Shaping a minibinder against an LPS-assembly lipoprotein

A site built mostly from loops poses an awkward chemical problem. Hydrophobic side chains lie among charges, amides and exposed backbone, so a binder has to cover greasy surface while making up for the water it strips from polar groups. Our example is a site on the LPS-assembly lipoprotein of Paraburkholderia, and the binder is a helical miniprotein of 66 residues. All structures here are models, and computation, not measurement, decides whether a mutation strengthens binding, weakens it or leaves it alone.

The target sequence: MKSTSFVRYGVLSTALLLSACCFFGRHRSRTDALTHLNGSLSVAPAYDFVYAPAEAGRVSPNRIENTAMSSIILKKNIDVCVHDAVASNLKRAGIDTADGKRVLTARIETFSVEDARSPAWWTLTMRYSLVDTDSKRVLYTSTKTVRQEFRTFTNNTIALEDIVRANVSTLLDDPEFAQAVH

The starting binder: SIFDKLVRVLGLSEEEQREAREQLDALIEELRKEPGMLEAAEEFVEDDLYVEQFYGYYKNWYARNQ

Here is the predicted structure of the unmutated complex.
Amino acid sequence: MKSTSFVRYGVLSTALLLSACCFFGRHRSRTDALTHLNGSLSVAPAYDFVYAPAEAGRVSPNRIENTAMSSIILKKNIDVCVHDAVASNLKRAGIDTADGKRVLTARIETFSVEDARSPAWWTLTMRYSLVDTDSKRVLYTSTKTVRQEFRTFTNNTIALEDIVRANVSTLLDDPEFAQAVH
Amino acid sequence: SIFDKLVRVLGLSEEEQREAREQLDALIEELRKEPGMLEAAEEFVEDDLYVEQFYGYYKNWYARNQ
Repeated sequence: MKSTSFVRYGVLSTALLLSACCFFGRHRSRTDALTHLNGSLSVAPAYDFVYAPAEAGRVSPNRIENTAMSSIILKKNIDVCVHDAVASNLKRAGIDTADGKRVLTARIETFSVEDARSPAWWTLTMRYSLVDTDSKRVLYTSTKTVRQEFRTFTNNTIALEDIVRANVSTLLDDPEFAQAVH
Repeated sequence: SIFDKLVRVLGLSEEEQREAREQLDALIEELRKEPGMLEAAEEFVEDDLYVEQFYGYYKNWYARNQ
């Protein structure tokens, strides 16, 4: 798998020769590009963020599947780590997370690391559901997958928080999600 | 040091310590080739929780480079 970072830099350099407005677009890249949304929801408790690999018995609840010889371990269970990161990033995006009328849950469908290589290749797939609390109608659902490279010896918690932020960024960029949280 | 962390956290026997010292020196020289990598490794193992993961990386590297 090739690094998308290097390809993006090459392409953006070429595009800058074509327009000055593209320069401002680059300032909204990765971390400071979290879409701001006006909206409201509540985030379901961490135990509702089902960690599918652990449910299937493939890993313990505080471990991430990986290809190197020893385990990737977190200090807390993955459902708690991912839940807290999702809630934090939604709040940072401007969403009021105290509205109990709509409840966001997610299923952590895949979470895997190819770390027998350097850099390590992390993959996170989340299936999000936004549900009306009273009617139980599904207002929004989607499945979002991100992959990121992390330098060998990146702290496990930092890597987890970064890939969850990237995944939430794809959710925030979904116009159907933006409509659903209004 | 990284070696002192490995011995303490993993409970290495005297034989394991001798072997690990030689192999770790080789890994450290490899890490020096990439800017910032040795410092990252040292920071990584400051938390005892990650020493076992570091050891797994080292064993994987050693297996590839025999």

In the starting model, binder residues L31, M37, A41, F44, F54 and Y57, drawn from helices 2, 3 and 4, gather around target F153. Binder L49 lies against target I73 and K75, while binder Y50 and Q53 meet target N156. Among the polar links, binder D47 forms a salt bridge with target K75, and binder R64 hydrogen-bonds to the backbone of target A116. Each step mutates the running best, initially this design, and is compared with it. Mutations always refer to the binder.

Step 1 is E34->D, which shortens an acidic loop residue that has no lasting contact with the target. Predicted affinity is about the same, and the starting design stays. D34 also remains clear of the target, although the pose shifts and binder N60 comes to rest against target A68. Keeping the charge at a position outside the interface probably changes little of consequence.

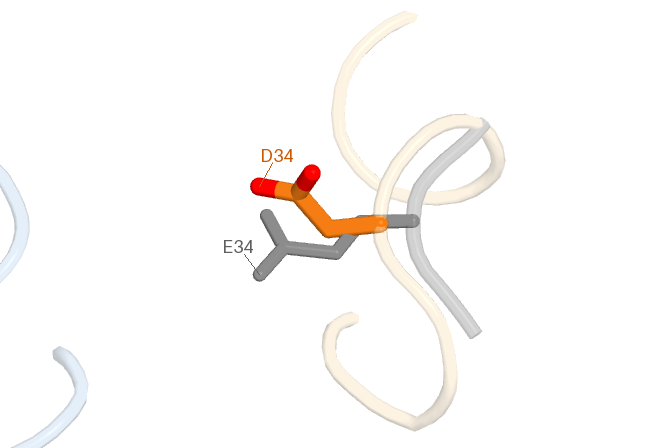
E34->D, with the old side chain in gray and the new in orange; target residues, blue in other close-ups, are too distant to be drawn. Here and below, any dashes link polar atoms that lie close in one sampled model; the text goes by what most predictions agree on, which may be fewer bonds.

Step 2 combines A41->F in helix 3 with Y57->F in helix 4. The alanine touches target F153, and the tyrosine lies against target T152 and F153. The pair is computed to be highly unfavorable and is dropped. The variant cannot be placed reliably on the target. A phenyl ring in place of a methyl may crowd the space that F153 occupies, but the loss of the tyrosine hydroxyl could also contribute.

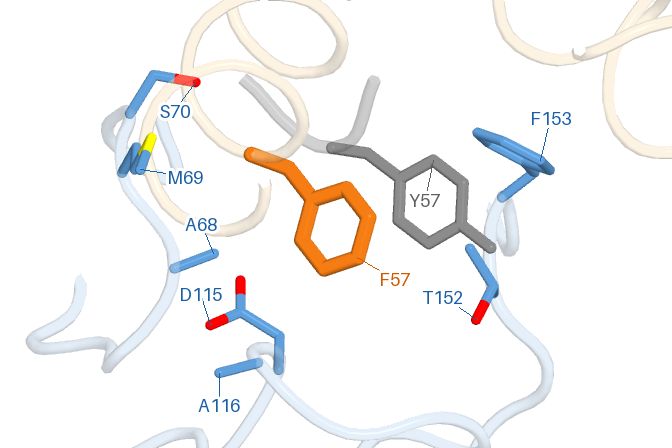
Y57->F overlaid on the earlier pose, with target residues including M69, D115, T152 and F153.

Step 3 makes M37->G and F44->Q, both in helix 3. M37 contacts target R151 and F153, and F44 covers target F153, T154 and N155. The variant is far inferior by the score, and no trustworthy model of the complex emerges. Both mutations remove nonpolar surface around F153, and glycine also tends to destabilize a helix, so either could be responsible.

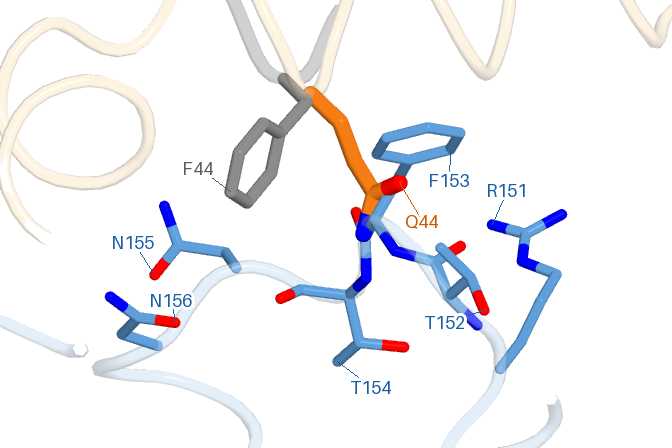
F44->Q overlaid on the earlier pose, beside target residues R151 through N156.

Step 4 pairs F44->Y with G56->L. F44 lies along target F153, T154 and N155, while the backbone of G56, in helix 4, hydrogen-bonds to target S70. The result is computed to be roughly neutral, and neither mutation is kept. Y44 still touches F153 and T154 and now rests against and hydrogen-bonds to target N156, while L56 reaches target M69. Binder Q53 gains a hydrogen bond to the backbone of target I73, but binder R64 loses its bond to target A116. The gains and losses may simply cancel.

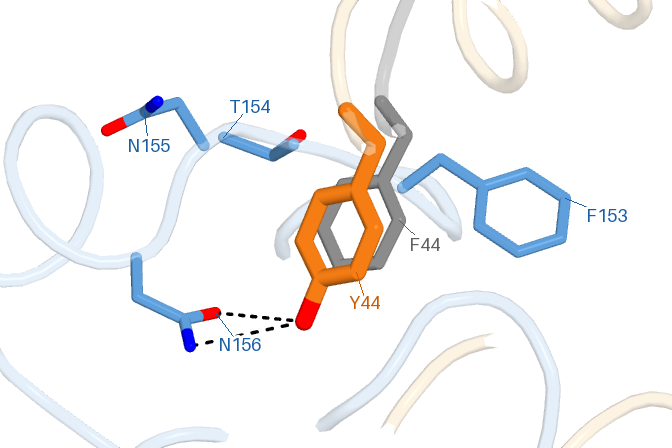
F44->Y in the double mutant, with target F153, T154, N155 and N156.

Step 5 takes F44->Y alone, adding a hydroxyl to the ring that covers target F153, T154 and N155. Predicted affinity is lower. Y44 keeps those neighbors but makes no hydrogen bond to the target, so the hydroxyl may be shedding water without compensation. Comparison with step 4 suggests that G56->L offsets the cost of the tyrosine, though it does not show that leucine would help on its own.

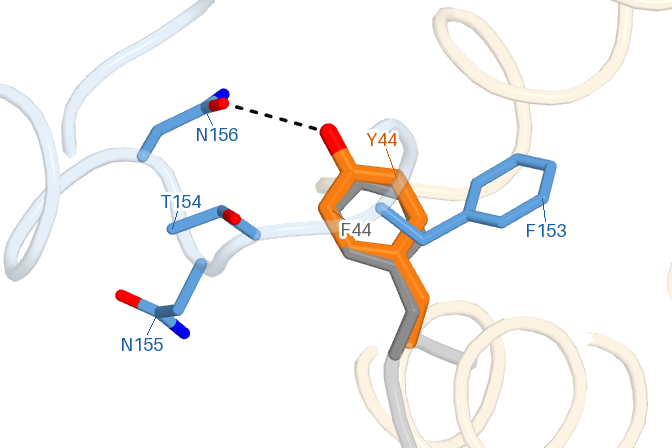
F44->Y as a single mutation, with target F153, T154, N155 and N156.

Step 6 introduces L31->F in helix 2 and F54->S in helix 4. Both original side chains touch target F153. Predicted affinity is much lower, and the binder's position on the target becomes uncertain. One wall of the pocket around F153 grows bulkier while another becomes small and polar. That plausibly spoils the fit, although the two effects cannot be separated here.

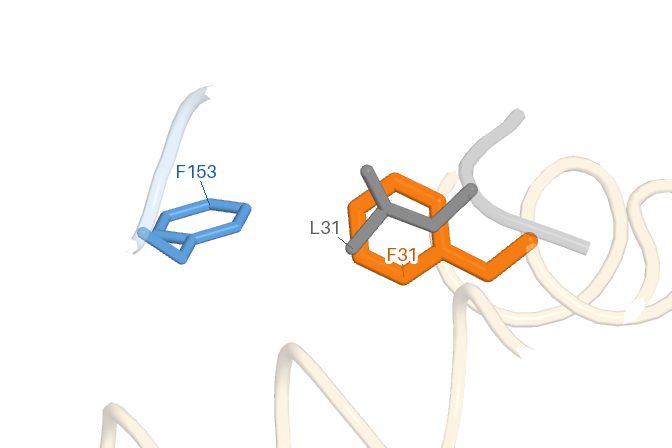
L31->F overlaid on the earlier pose, next to target F153.

Step 7 is Y58->M, at a helix 4 position with no persistent target contact. The variant is superior by the score and becomes the running best. M58 does not engage the target either, but binder R64 now lies against target A116 in addition to hydrogen-bonding to it. A flexible methionine might let the helix settle differently, though the contacts at position 58 do not explain the gain.

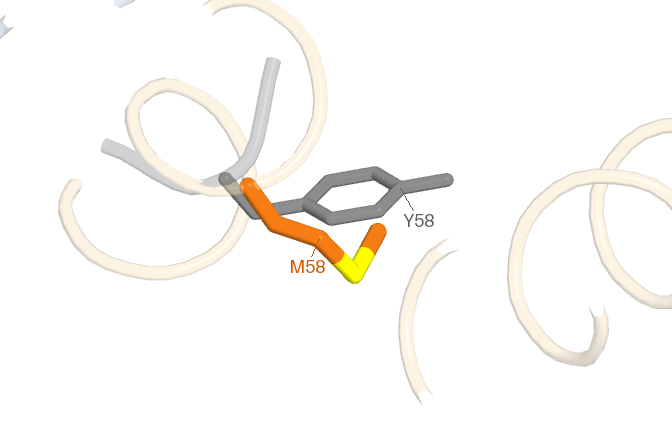
Y58->M, with the old binder overlaid on the new pose and no target residue near enough to draw.

Step 8 adds L6->M and Y50->N to the design carrying M58. L6, in helix 1, makes no regular contact with the target, and Y50, in helix 4, now rests against target N156. The pair is computed to be highly favorable, and both mutations join the running best. M6 stays out of the interface, whereas N50 hydrogen-bonds to N156. The salt bridge from binder D47 to target K75 disappears, so it seems dispensable. An amide can both donate and accept hydrogen bonds, which makes asparagine a natural partner for another asparagine. This is an attractive explanation, but neither mutation is tested alone and the credit belongs to the pair.

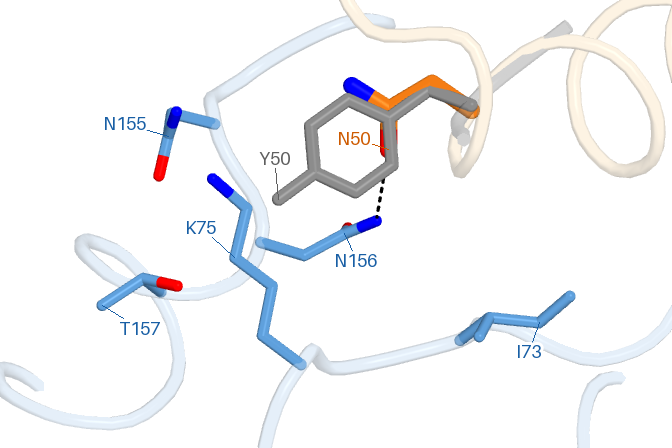
Y50->N, with target I73, K75, N155, N156 and T157.

Step 9 makes A40->F in helix 3, where the alanine only grazes target R151 and F153. The variant is far inferior by the score, and its bound arrangement cannot be predicted with confidence. Light contact need not mean spare room: a large ring here may collide with the target loop or displace the binder's own side chains around F153.

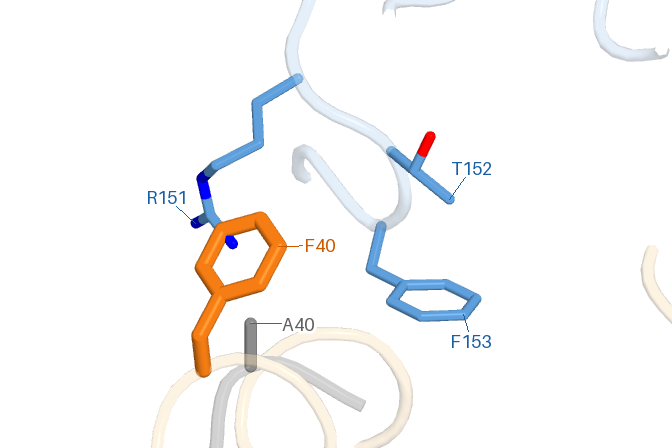
A40->F overlaid on the earlier pose, with target R151, T152 and F153.

Step 10 is F54->M, exchanging a ring that touches target F153 for a flexible nonpolar chain. Predicted affinity is much lower. M54 still reaches F153, but a salt bridge that the running best makes between binder E52 and target R63 is lost. Hydrophobicity alone appears insufficient at this position. The flat, rigid ring probably fits F153 better and may help hold helix 4 in place.

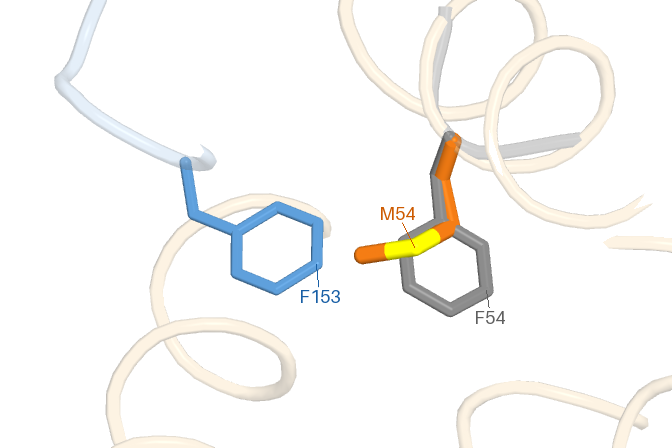
F54->M beside target F153, with the old binder overlaid on the new pose.

Step 11 combines F44->M and F54->V. In the running best, F44 contacts target F153 and T154, and F54 also meets F153. The combination is computed to be strongly unfavorable, and it yields no dependable pose. Both replacements are nonpolar but smaller and nonaromatic, which again suggests that shape matters around F153, without revealing each mutation's share.

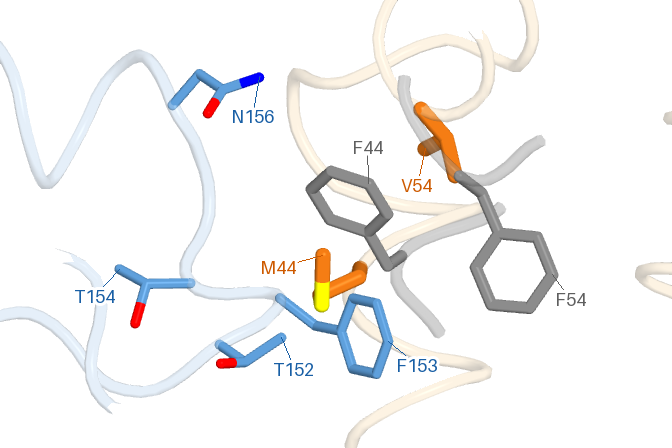
F44->M and F54->V overlaid on the earlier pose, with target T152, F153, T154 and N156.

Step 12 is F44->D, putting a short acid in place of the ring against target F153 and T154. Predicted affinity is far lower, and the modelled complex is too uncertain for contacts to be read. Aspartate likely pays twice, by giving up nonpolar contact and by bringing a charge into hydrophobic surroundings.

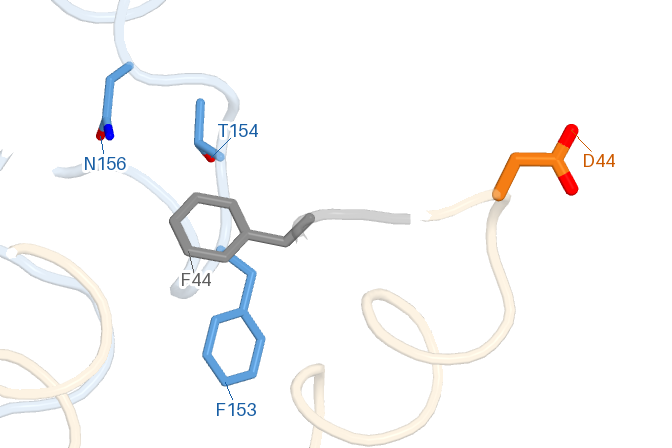
F44->D overlaid on the earlier pose, with target F153, T154 and N156.

Step 13 joins F54->L to R64->L. F54 touches target F153, and R64 lies against target A116 and hydrogen-bonds to its backbone. By the score, this design is greatly inferior. L54 retains contact with F153, but L64, with no side-chain donor, no longer holds on to the target. The bridge from binder E52 to target R63 is again missing. Losing the ring at 54 could explain the result, as in step 10, but so could losing the arginine.

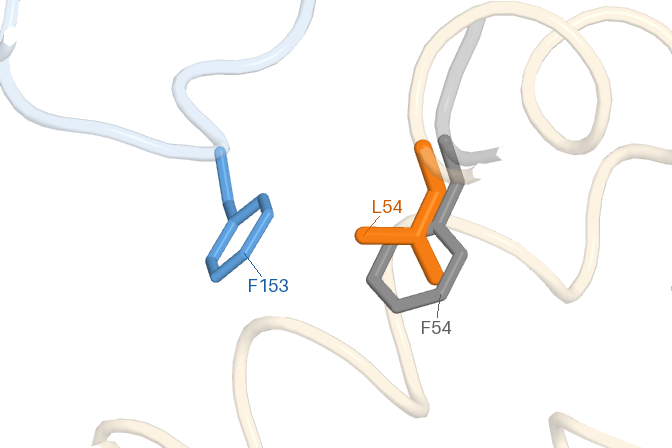
F54->L, shown with target F153.

Step 14 tries E34->D together with M58->F. Neither original residue makes a stable contact with the target. The pair is computed to be unfavorable. Neither replacement engages the target, so the contacts offer no explanation. Since E34->D is neutral in step 1 and methionine outperforms tyrosine in step 7, an aromatic ring at 58 is the likelier cause, although those comparisons come from an earlier design.

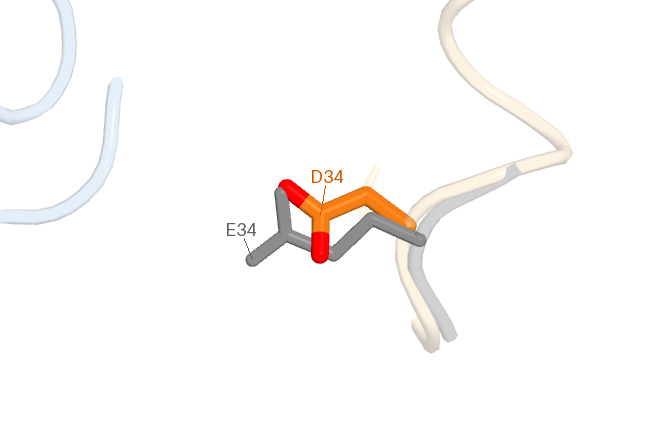
E34->D, with the old binder overlaid on the new pose and no target residue within drawing range.

Step 15 combines F44->Y with R64->E. F44 sits against target F153 and T154, and R64 touches and hydrogen-bonds to target A116. Predicted affinity is much lower, and the running best stands. Y44 keeps its neighbors and bonds to target N156, and binder Q53 gains a hydrogen bond to target D115. However, E64 loses contact with the target, and binder E52 parts from target R63. Glutamate cannot replace arginine as a donor, and the new hydrogen bonds apparently fail to repay the losses. The tyrosine may add a cost of its own, as in step 5.

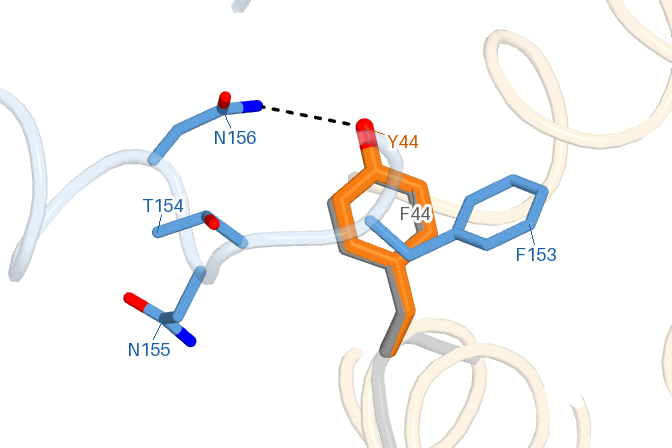
F44->Y with target F153, T154, N155 and N156, the old binder overlaid on the new pose.

The best design overall is the one from step 8, carrying L6->M, Y50->N and Y58->M. Its predicted affinity is much higher than that of the starting binder, and its interface is modelled with confidence.

The final binder: SIFDKMVRVLGLSEEEQREAREQLDALIEELRKEPGMLEAAEEFVEDDLNVEQFYGYMKNWYARNQ

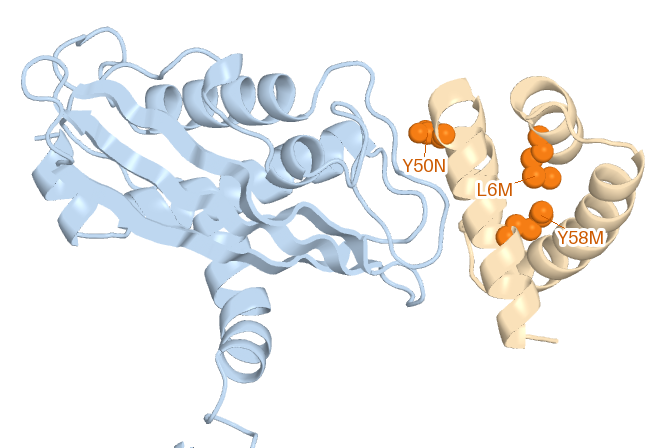
The whole final complex, with the target in pale blue, the binder in pale orange and the side chains that differ from the start as orange spheres.

The predictions favor, above all, a closely fitted hydrophobic pocket for target F153, lined by binder L31, M37, A41, F44, F54 and Y57. The evidence is clearest for phenylalanine at 44 and 54, where every single substitution tried is unfavorable, and for a small residue at neighboring position 40. The other pocket residues are changed only in pairs, so their individual requirements are less certain.

Around that pocket, the favored design offers the amides of N50 and Q53 to target N156, the acid E52 to target R63, and the donor R64 to the backbone of target A116. Binder L49 covers target I73 and K75, and binder N60 rests on target A68. Away from the interface, methionine is preferred to an aromatic residue at 58, while M6 is supported only together with N50. The predictions argue against crowding the pocket, placing polar or charged groups at 44, exchanging the phenylalanines for aliphatic chains, and giving up the links made by E52 and R64 for hydrogen bonds elsewhere.